The target is 6,7-dimethyl-8-ribityllumazine synthase from Bacteroidota: MSTTDLSHYDPSQVPSGEKKKVTIIVSEWNSDITFALRDGAVKTLREFGVREDDIVVRYVPGSFELLYATAKTLQFGNCDAIIVLGSIIRGETPHFDYISESVMVNLGNLNTHTKQLSGSTYVPIINGVLTTNDKQQALDRAGGKLGNKGVEAAVTALKMLRF

The starting design is a helical minibinder of 78 residues: SEQADAYLRAVAANFYKDPAEQEAFFRRVSELLRAGNPEDDEEDRNLFLRGFIKQFRRKFPKHFEGLSDEEIRALLSQ

Structure prediction before any mutation:
Amino acid sequence: MSTTDLSHYDPSQVPSGEKKKVTIIVSEWNSDITFALRDGAVKTLREFGVREDDIVVRYVPGSFELLYATAKTLQFGNCDAIIVLGSIIRGETPHFDYISESVMVNLGNLNTHTKQLSGSTYVPIINGVLTTNDKQQALDRAGGKLGNKGVEAAVTALKMLRF
Amino acid sequence: SEQADAYLRAVAANFYKDPAEQEAFFRRVSELLRAGNPEDDEEDRNLFLRGFIKQFRRKFPKHFEGLSDEEIRALLSQ
Repeated sequence: MSTTDLSHYDPSQVPSGEKKKVTIIVSEWNSDITFALRDGAVKTLREFGVREDDIVVRYVPGSFELLYATAKTLQFGNCDAIIVLGSIIRGETPHFDYISESVMVNLGNLNTHTKQLSGSTYVPIINGVLTTNDKQQALDRAGGKLGNKGVEAAVTALKMLRF
Repeated sequence: SEQADAYLRAVAANFYKDPAEQEAFFRRVSELLRAGNPEDDEEDRNLFLRGFIKQFRRKFPKHFEGLSDEEIRALLSQ
């Protein structure tokens, strides 16, 4: 994870989101964190011209369900990009690290398949899932001292929509 | 649609290496979509979740050794 300010970017390098549709999929687990990520992402998309009616927010109970919702959004969604927001905080077991990495790998695999299936119908999947050692580290990246990962995810989504 | 079918077949191939299992997944999901409301279809959701767990086990076989699919789902549902 980067330790730089996640909300720092050059606005002149961010393309307009006018006429673009973005789906944001938000995990309700750790909602005090993930809803802050959502707010950052929505505000940023609106700032760069994505209409409120073109931002669709969907909620799932936890991080594993993010995978299902992403797969279905790619299959049946009418959107140009997908932003995925979650917060996975380490427990005391090493299983959590591998399971968190498996979720990240599967999001990447879905993104790869979208591109391979249609070179002209690319729908980027932007991974805004925080994986941290404790809750304070997540709060720091959800609008705290290290910025907002949701803002960073929205900027990334806008840059990927240029393609 | 044709694009949605192609995507679903690619997902099946990522979930399962056996072509028969890939085809079974594709046909069952397609049947559920034709027969019902996919937004609330619990079986459709469970088919995808099982596929992701199959992929997890293949990626990290020793880490998930001894865990049931239900145990893995419980860990991930937090």

The site lies mainly on two helical stretches of the target. One presents Phe64, Glu65, Leu67, Tyr68 and Leu74, and the other Tyr98, Ile99, Ser102 and Asn106. The binder lays its third helix across both, with its first helix near target Leu74 and its C-terminus by target Trp29. All structures and outcomes here are computed, and none has been measured. Each design is compared with its parent, the best design up to that point.

What happens when Q3S and Q55H are made together? Computed binding goes down sharply, and the starting design remains the parent. There, binder Gln3 only grazes target Ser118 and Thr121, while binder Gln55 hydrogen-bonds to target Asn106. Losing that bond could be costly, but the new design has no reliable pose, and the two replacements cannot be judged separately.

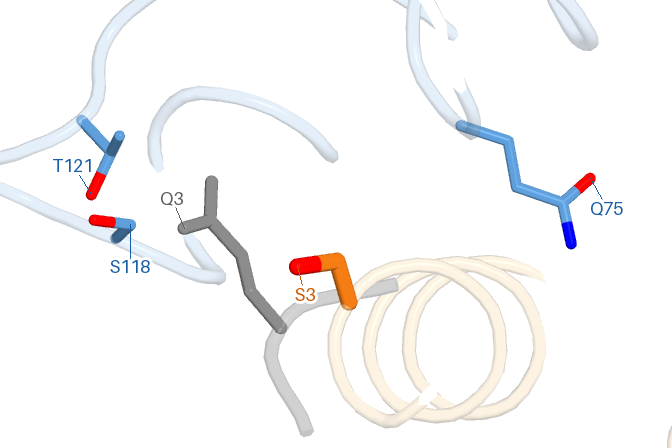
Q3S laid onto the parent's pose, with the old side chain gray, the new one orange, and target Gln75, Ser118 and Thr121 blue. Only one of the repeated predictions is pictured each time, with dashes for its possible hydrogen bonds; some don't hold up in repeat predictions, and the text doesn't count them.

How does A4L, in the first helix, fare? It comes out far behind in the prediction and is dropped. Binder Ala4 makes only glancing contact with target Gln75, and the leucine design cannot be placed with confidence. The larger side chain may not suit the way this helix sits in this parent.

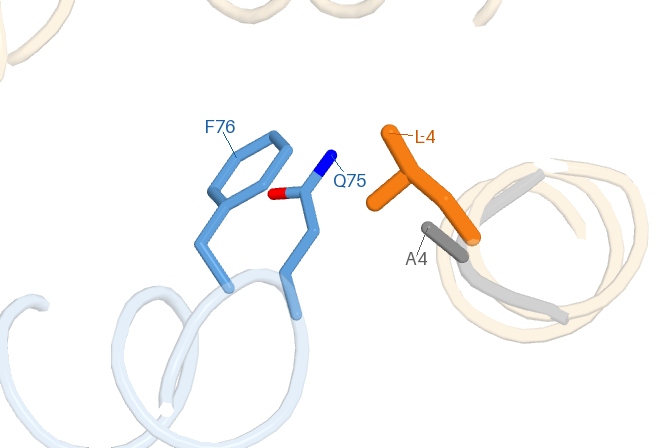
A4L laid onto the parent's pose, beside target Gln75 and Phe76.

What does F56L do in the third helix? The modelled interface improves greatly, and this design becomes the parent. Binder Phe56 lies against target Phe64, Leu67, Ser102 and Asn106, whereas Leu56 rests on target Ile99. Binder Asp41 and Asp44 gain packing against target Tyr68, with Asp41 also forming a hydrogen bond to it, and binder Phe52 leaves target Leu67. These scattered changes suggest that the smaller hydrophobic side chain lets the whole binder settle differently.

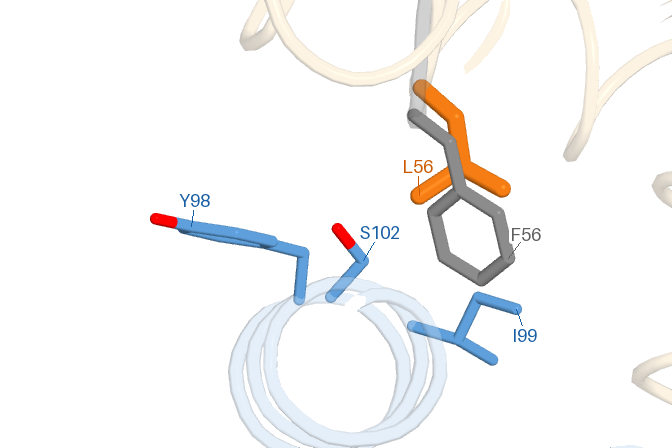
F56L with the old binder laid onto the new pose, near target Tyr98, Ile99 and Ser102.

How does the first helix respond to Q3D with N14Y? The design underperforms badly in silico and is set aside. In the parent, binder Gln3 now nestles among target Leu74, Thr114, Tyr122 and Val123 and hydrogen-bonds to the Val123 backbone, while binder Asn14 bonds to target Asn106. A short acid or a bulky ring could disturb these contacts, but no dependable pose shows whether either does.

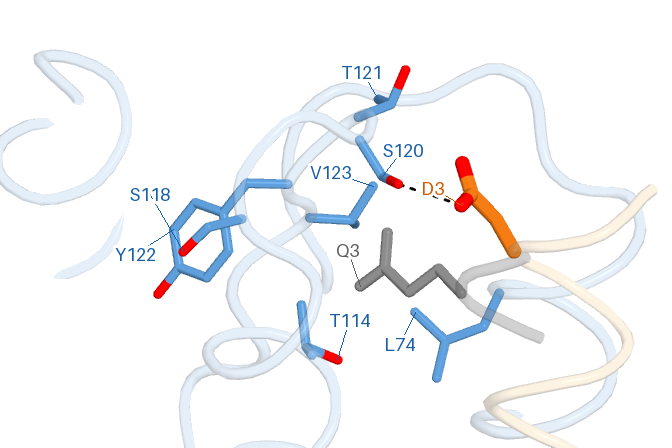
Q3D among target Leu74, Thr114, Tyr122 and Val123.

What follows from pairing N14E with R34S? Computed binding drops steeply, so the parent stands. Binder Asn14 has its hydrogen bond to target Asn106, and binder Arg34, in the second helix, merely brushes target Gln75 and Phe76. A longer, charged side chain may fit poorly at position 14, although the bound arrangement is uncertain and R34S could also contribute.

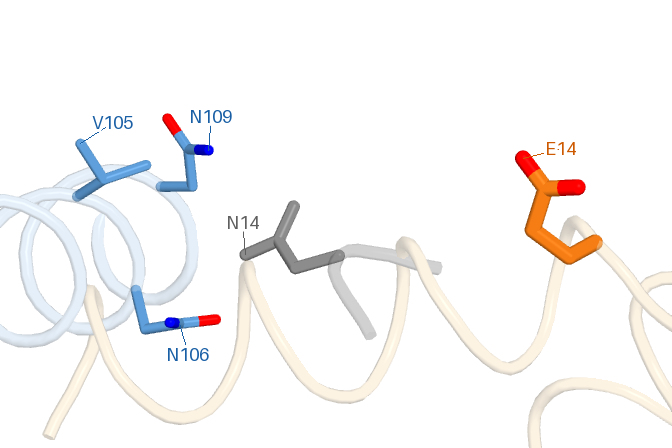
N14E laid onto the parent's pose, near target Val105, Asn106 and Asn109.

What is the effect of L76Y in the fifth helix? The modelled interface deteriorates, and leucine stays. Binder Leu76 sits against target Phe64 and Ile99. Tyrosine keeps both partners and reaches target Trp29, but binder Gln78 loses its own contact with that ring. The larger residue seems to displace a neighbour, which may cancel the benefit of its reach.

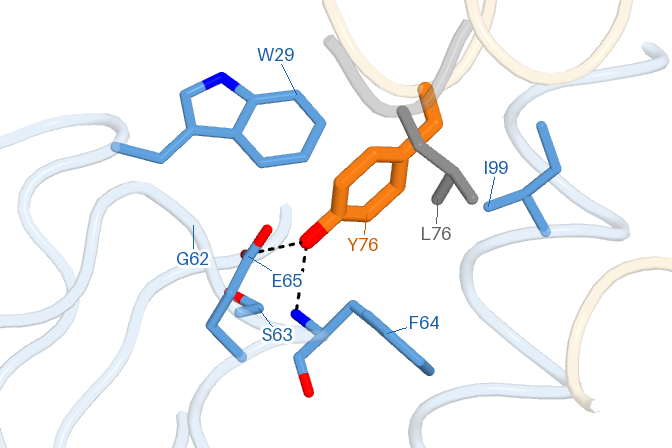
L76Y with target Trp29, Phe64, Glu65 and Ile99.

How do L49Y and F52G behave together in the third helix? The pair comes out ahead in the prediction, and both are carried forward. Like the leucine before it, binder Tyr49 touches target Phe64, and it adds packing and a hydrogen bond to target Glu65. Binder Phe52 covers target Phe64, Ile99, Ser102 and Val103, whereas glycine scarcely reaches Phe64.

Elsewhere, binder Phe15 meets target Phe64, binder Lys59 forms a salt bridge with target Glu101, and binder Leu56 moves from target Ile99 to Tyr98. Binder His63 and Leu67 lose their contacts with target His95. Tyrosine plausibly suits a spot where an aromatic ring adjoins an acid, and glycine may leave room for repacking, but the gain can be credited only to the pair.

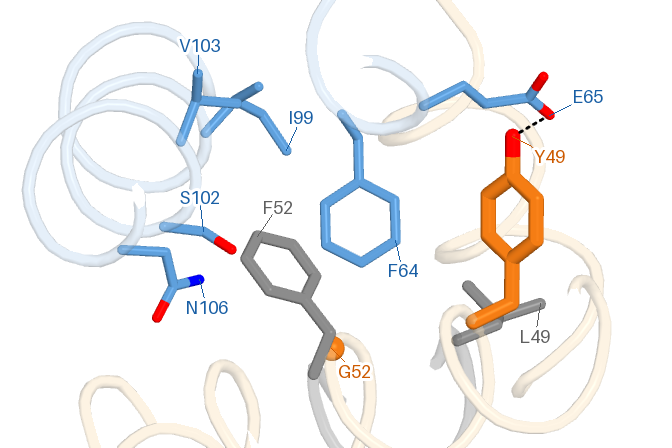
F52G and L49Y facing target Phe64, Glu65, Ile99, Ser102 and Val103.

Where does V29I with P38E leave the design? It underperforms in silico, and neither replacement is kept. Binder position 29, in the second helix, has no lasting target contact with either side chain. In the following loop, Pro38 only skims target Lys72, while Glu38 makes a backbone hydrogen bond to it, forms a salt bridge with target Arg58 and touches target Phe76. Binder Ser1 and Phe60 lose contacts with target Gln75 and Glu101, respectively, but the contacts do not clearly explain the decline.

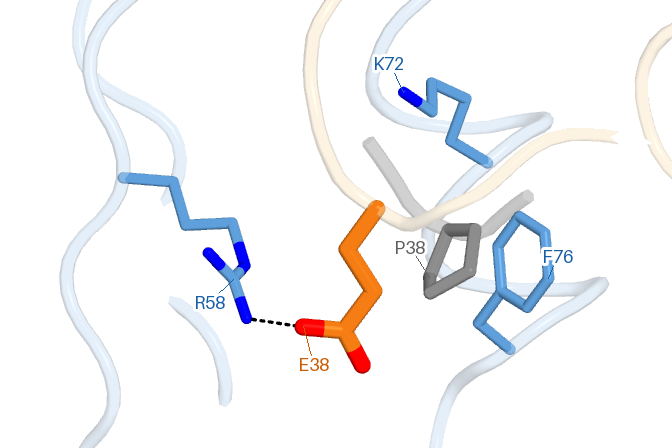
P38E near target Arg58, Lys72 and Phe76.

What does L56Y do in the third helix? The design falls far behind in the prediction, and leucine is retained. Binder Leu56 leans on target Tyr98 in the parent, and the tyrosine design yields no trustworthy pose. Both phenylalanine and tyrosine compare poorly with leucine here, which suggests that an aromatic ring is too bulky for this position.

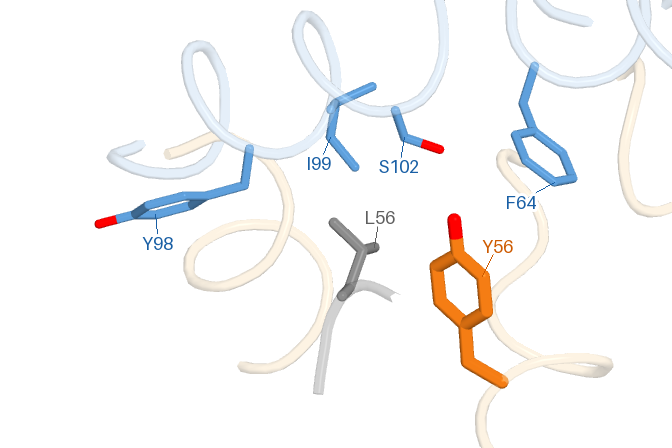
L56Y laid onto the parent's pose, among target Phe64, Tyr98, Ile99 and Ser102.

How does Q3G compare with the parent? Computed binding is essentially unchanged, and the parent is kept. Binder Gln3 contacts target Leu74, Leu117 and Val123 and bonds to the Val123 backbone, while glycine retains only a faint touch on Leu74. A new hydrogen bond from binder Ser1 to the backbone of target Leu74 may compensate. However well connected it looks, the glutamine appears dispensable in this parent.

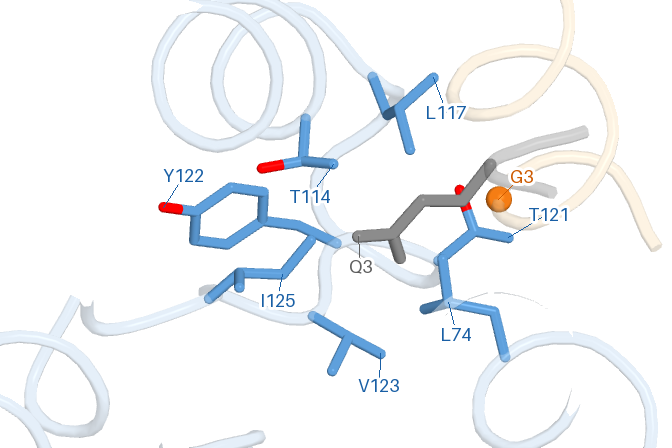
Q3G with target Leu74, Leu117, Tyr122 and Val123.

What comes of L75R in the fifth helix? Computed binding goes down, and the replacement is discarded. Binder Leu75 lies against target His95 and Ile99. Arginine keeps the Ile99 contact, reaches target Pro94 and hydrogen-bonds to His95. A compact nonpolar side chain may serve this patch better, since a new bond need not repay the cost of drawing a charge partly out of water.

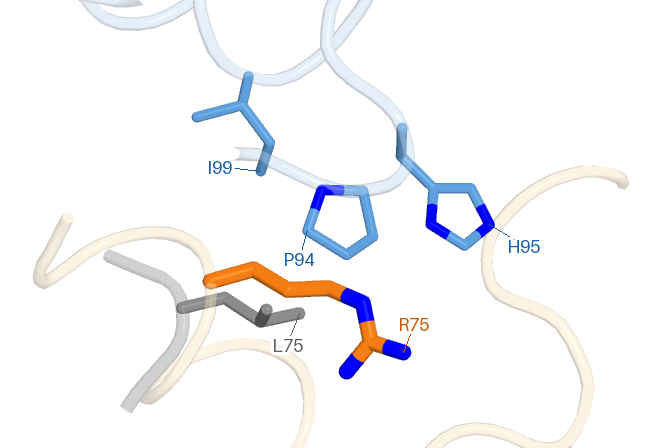
L75R beside target Pro94, His95 and Ile99.

How does the loop after the second helix respond to G36V? The modelled interface deteriorates severely, so glycine stays. Binder Gly36 just grazes target Phe76, and valine makes no persistent contact with the target. Farther away, binder Ser1 gains a hydrogen bond to the backbone of target Leu74 and binder Tyr7 meets target Leu67, while binder Phe60 parts from target Glu101. These shifts do not account for so large a loss. Glycine can adopt backbone angles that strain valine, so the cause may lie in the shape of the loop.

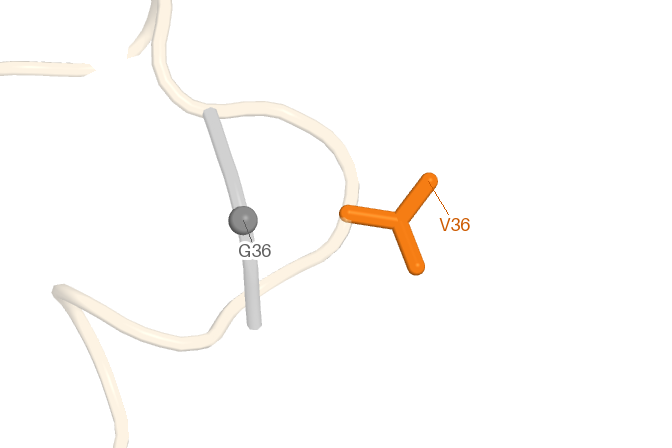
G36V with the old binder laid onto the new pose and no target residue near enough to be drawn.

What results from combining D41L with L75K? This design comes out behind in the prediction, leaving the parent in place. Binder Asp41, in a loop, makes a backbone hydrogen bond to target Tyr68, whereas leucine packs against target Tyr68 and Lys72. Binder Lys75 still touches target His95 and Ile99, but binder Gln78 loses its backbone bond with target Ser63. The result fits a penalty for positive charge at position 75, though D41L may be responsible too.

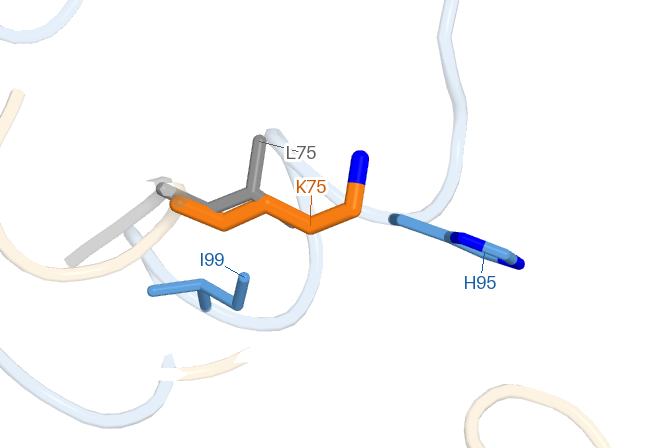
L75K beside target His95 and Ile99.

What difference does F48L make in the third helix? The design underperforms by a wide margin in silico, and phenylalanine is kept. Binder Phe48 spans target Leu67 and Tyr68, while leucine reaches only Tyr68. Binder Arg45 also loses its packing against that tyrosine. A new hydrogen bond from binder Asp44 to target Tyr68 and a contact between binder Leu67 and target His95 apparently do not make up the difference. The broad ring probably fills this space better, even though the same replacement is favoured at position 56.

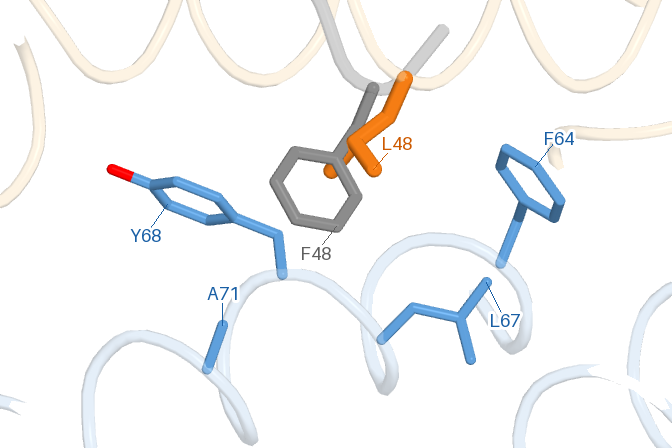
F48L facing target Phe64, Leu67, Tyr68 and Ala71.

How does Q78Y fare at the binder's C-terminus? Computed binding falls, and the parent is unchanged. Binder Gln78 rests on target Trp29 and shares a backbone hydrogen bond with target Ser63. Tyrosine preserves both and also reaches target Phe96. Meanwhile, binder Leu56 picks up target Ser102 and binder Phe60 loses target Glu101. The contacts offer no clear reason for the decline, a reminder that extra aromatic packing does not guarantee a better prediction.

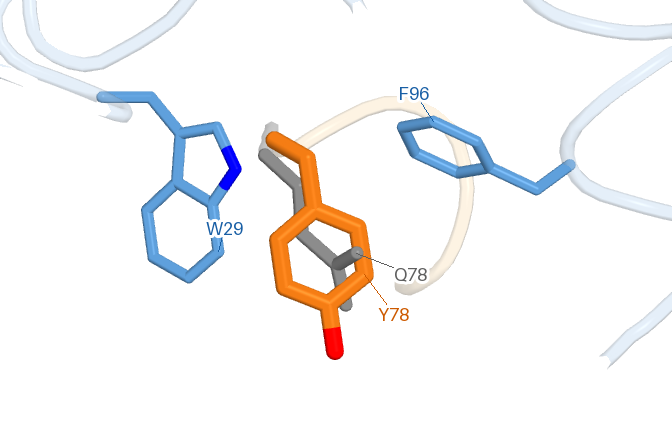
Q78Y next to target Trp29 and Phe96.

What happens with F48I? It comes out far behind in the prediction, and binder Phe48 stays. Isoleucine keeps the contact with target Tyr68 but trades target Leu67 for Phe64, while binder Leu33 gains packing and Asp44 a hydrogen bond with Tyr68. Both aliphatic replacements thus lose target Leu67, and both do much worse. This supports the inference that the position needs the reach and flat face of a ring as well as hydrophobicity.

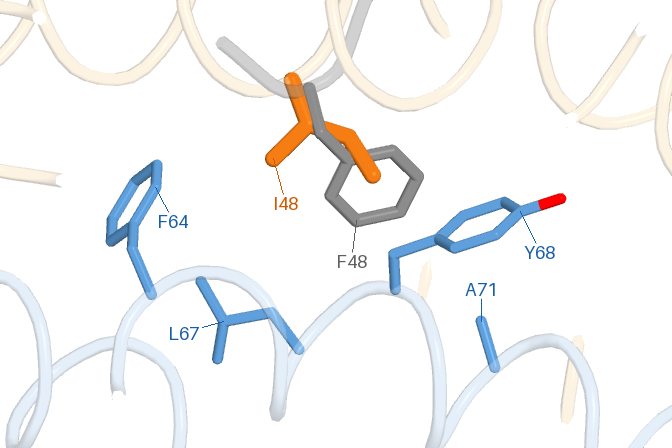
F48I facing target Phe64, Leu67, Tyr68 and Ala71.

What does A4L do in the present parent? The modelled interface improves, and the replacement is carried forward. Binder Ala4 now lies against target Leu74 and Gln75. Leucine keeps both and extends to target Ala71, although binder Ser1 gives up its backbone hydrogen bond to Gln75. The same replacement is strongly disfavoured in the starting design, where alanine hardly reaches the target. The intervening replacements may have reseated the first helix so that a larger nonpolar side chain has a space to fill.

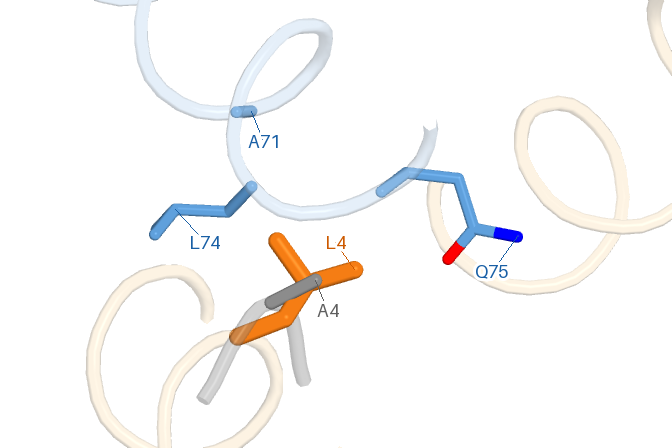
A4L beside target Ala71, Leu74 and Gln75.

The best design overall carries A4L, L49Y, F52G and F56L. It far outperforms the starting design in silico, and its interface is predicted with confidence.

Its sequence is: SEQLDAYLRAVAANFYKDPAEQEAFFRRVSELLRAGNPEDDEEDRNLFYRGGIKQLRRKFPKHFEGLSDEEIRALLSQ

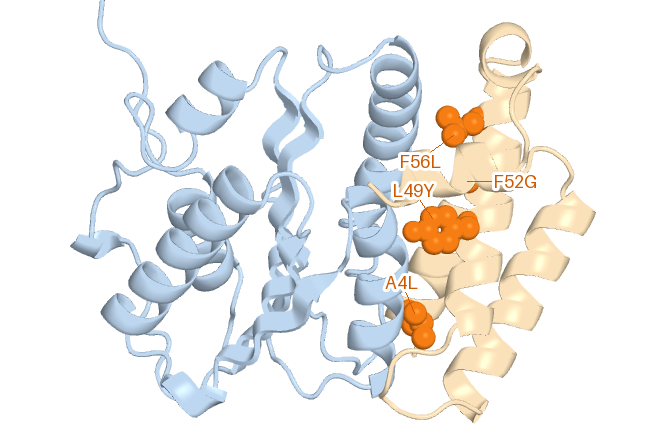
The whole final complex, with the target pale blue, the binder pale orange, and the side chains that differ from the start as orange spheres.

Against this target, the predictions favour a third helix whose side chains are closely matched in size to the surface beneath them. Binder position 48 does best with phenylalanine across target Leu67 and Tyr68, while position 56 does best with the smaller leucine against target Ile99 and Ser102. Tyrosine at 49, touching target Phe64 and hydrogen-bonding to Glu65, is favoured together with glycine at 52.

On one flank, the predictions prefer leucines at binder positions 75 and 76, both against target Ile99. On the other, they prefer leucine at 4 against target Ala71, Leu74 and Gln75, a benefit seen only with the third-helix replacements in place. Binder Tyr7 also packs broadly there, though it is never varied. Binder Asn14 and Gln55 supply hydrogen bonds to the target helix bearing Ser102, Asn106 and Asn109, and keeping these neutral amides is the cautious choice, since each is replaced only as part of an unfavourable pair.

The predictions argue against aromatic rings at binder position 56, leucine or isoleucine at 48, tyrosine at 76 or 78, positive charge at 75, and valine in place of the loop's Gly36. Several of these add contacts and still come out behind, so each replacement is best judged by the predicted fit of the whole binder in the parent that carries it.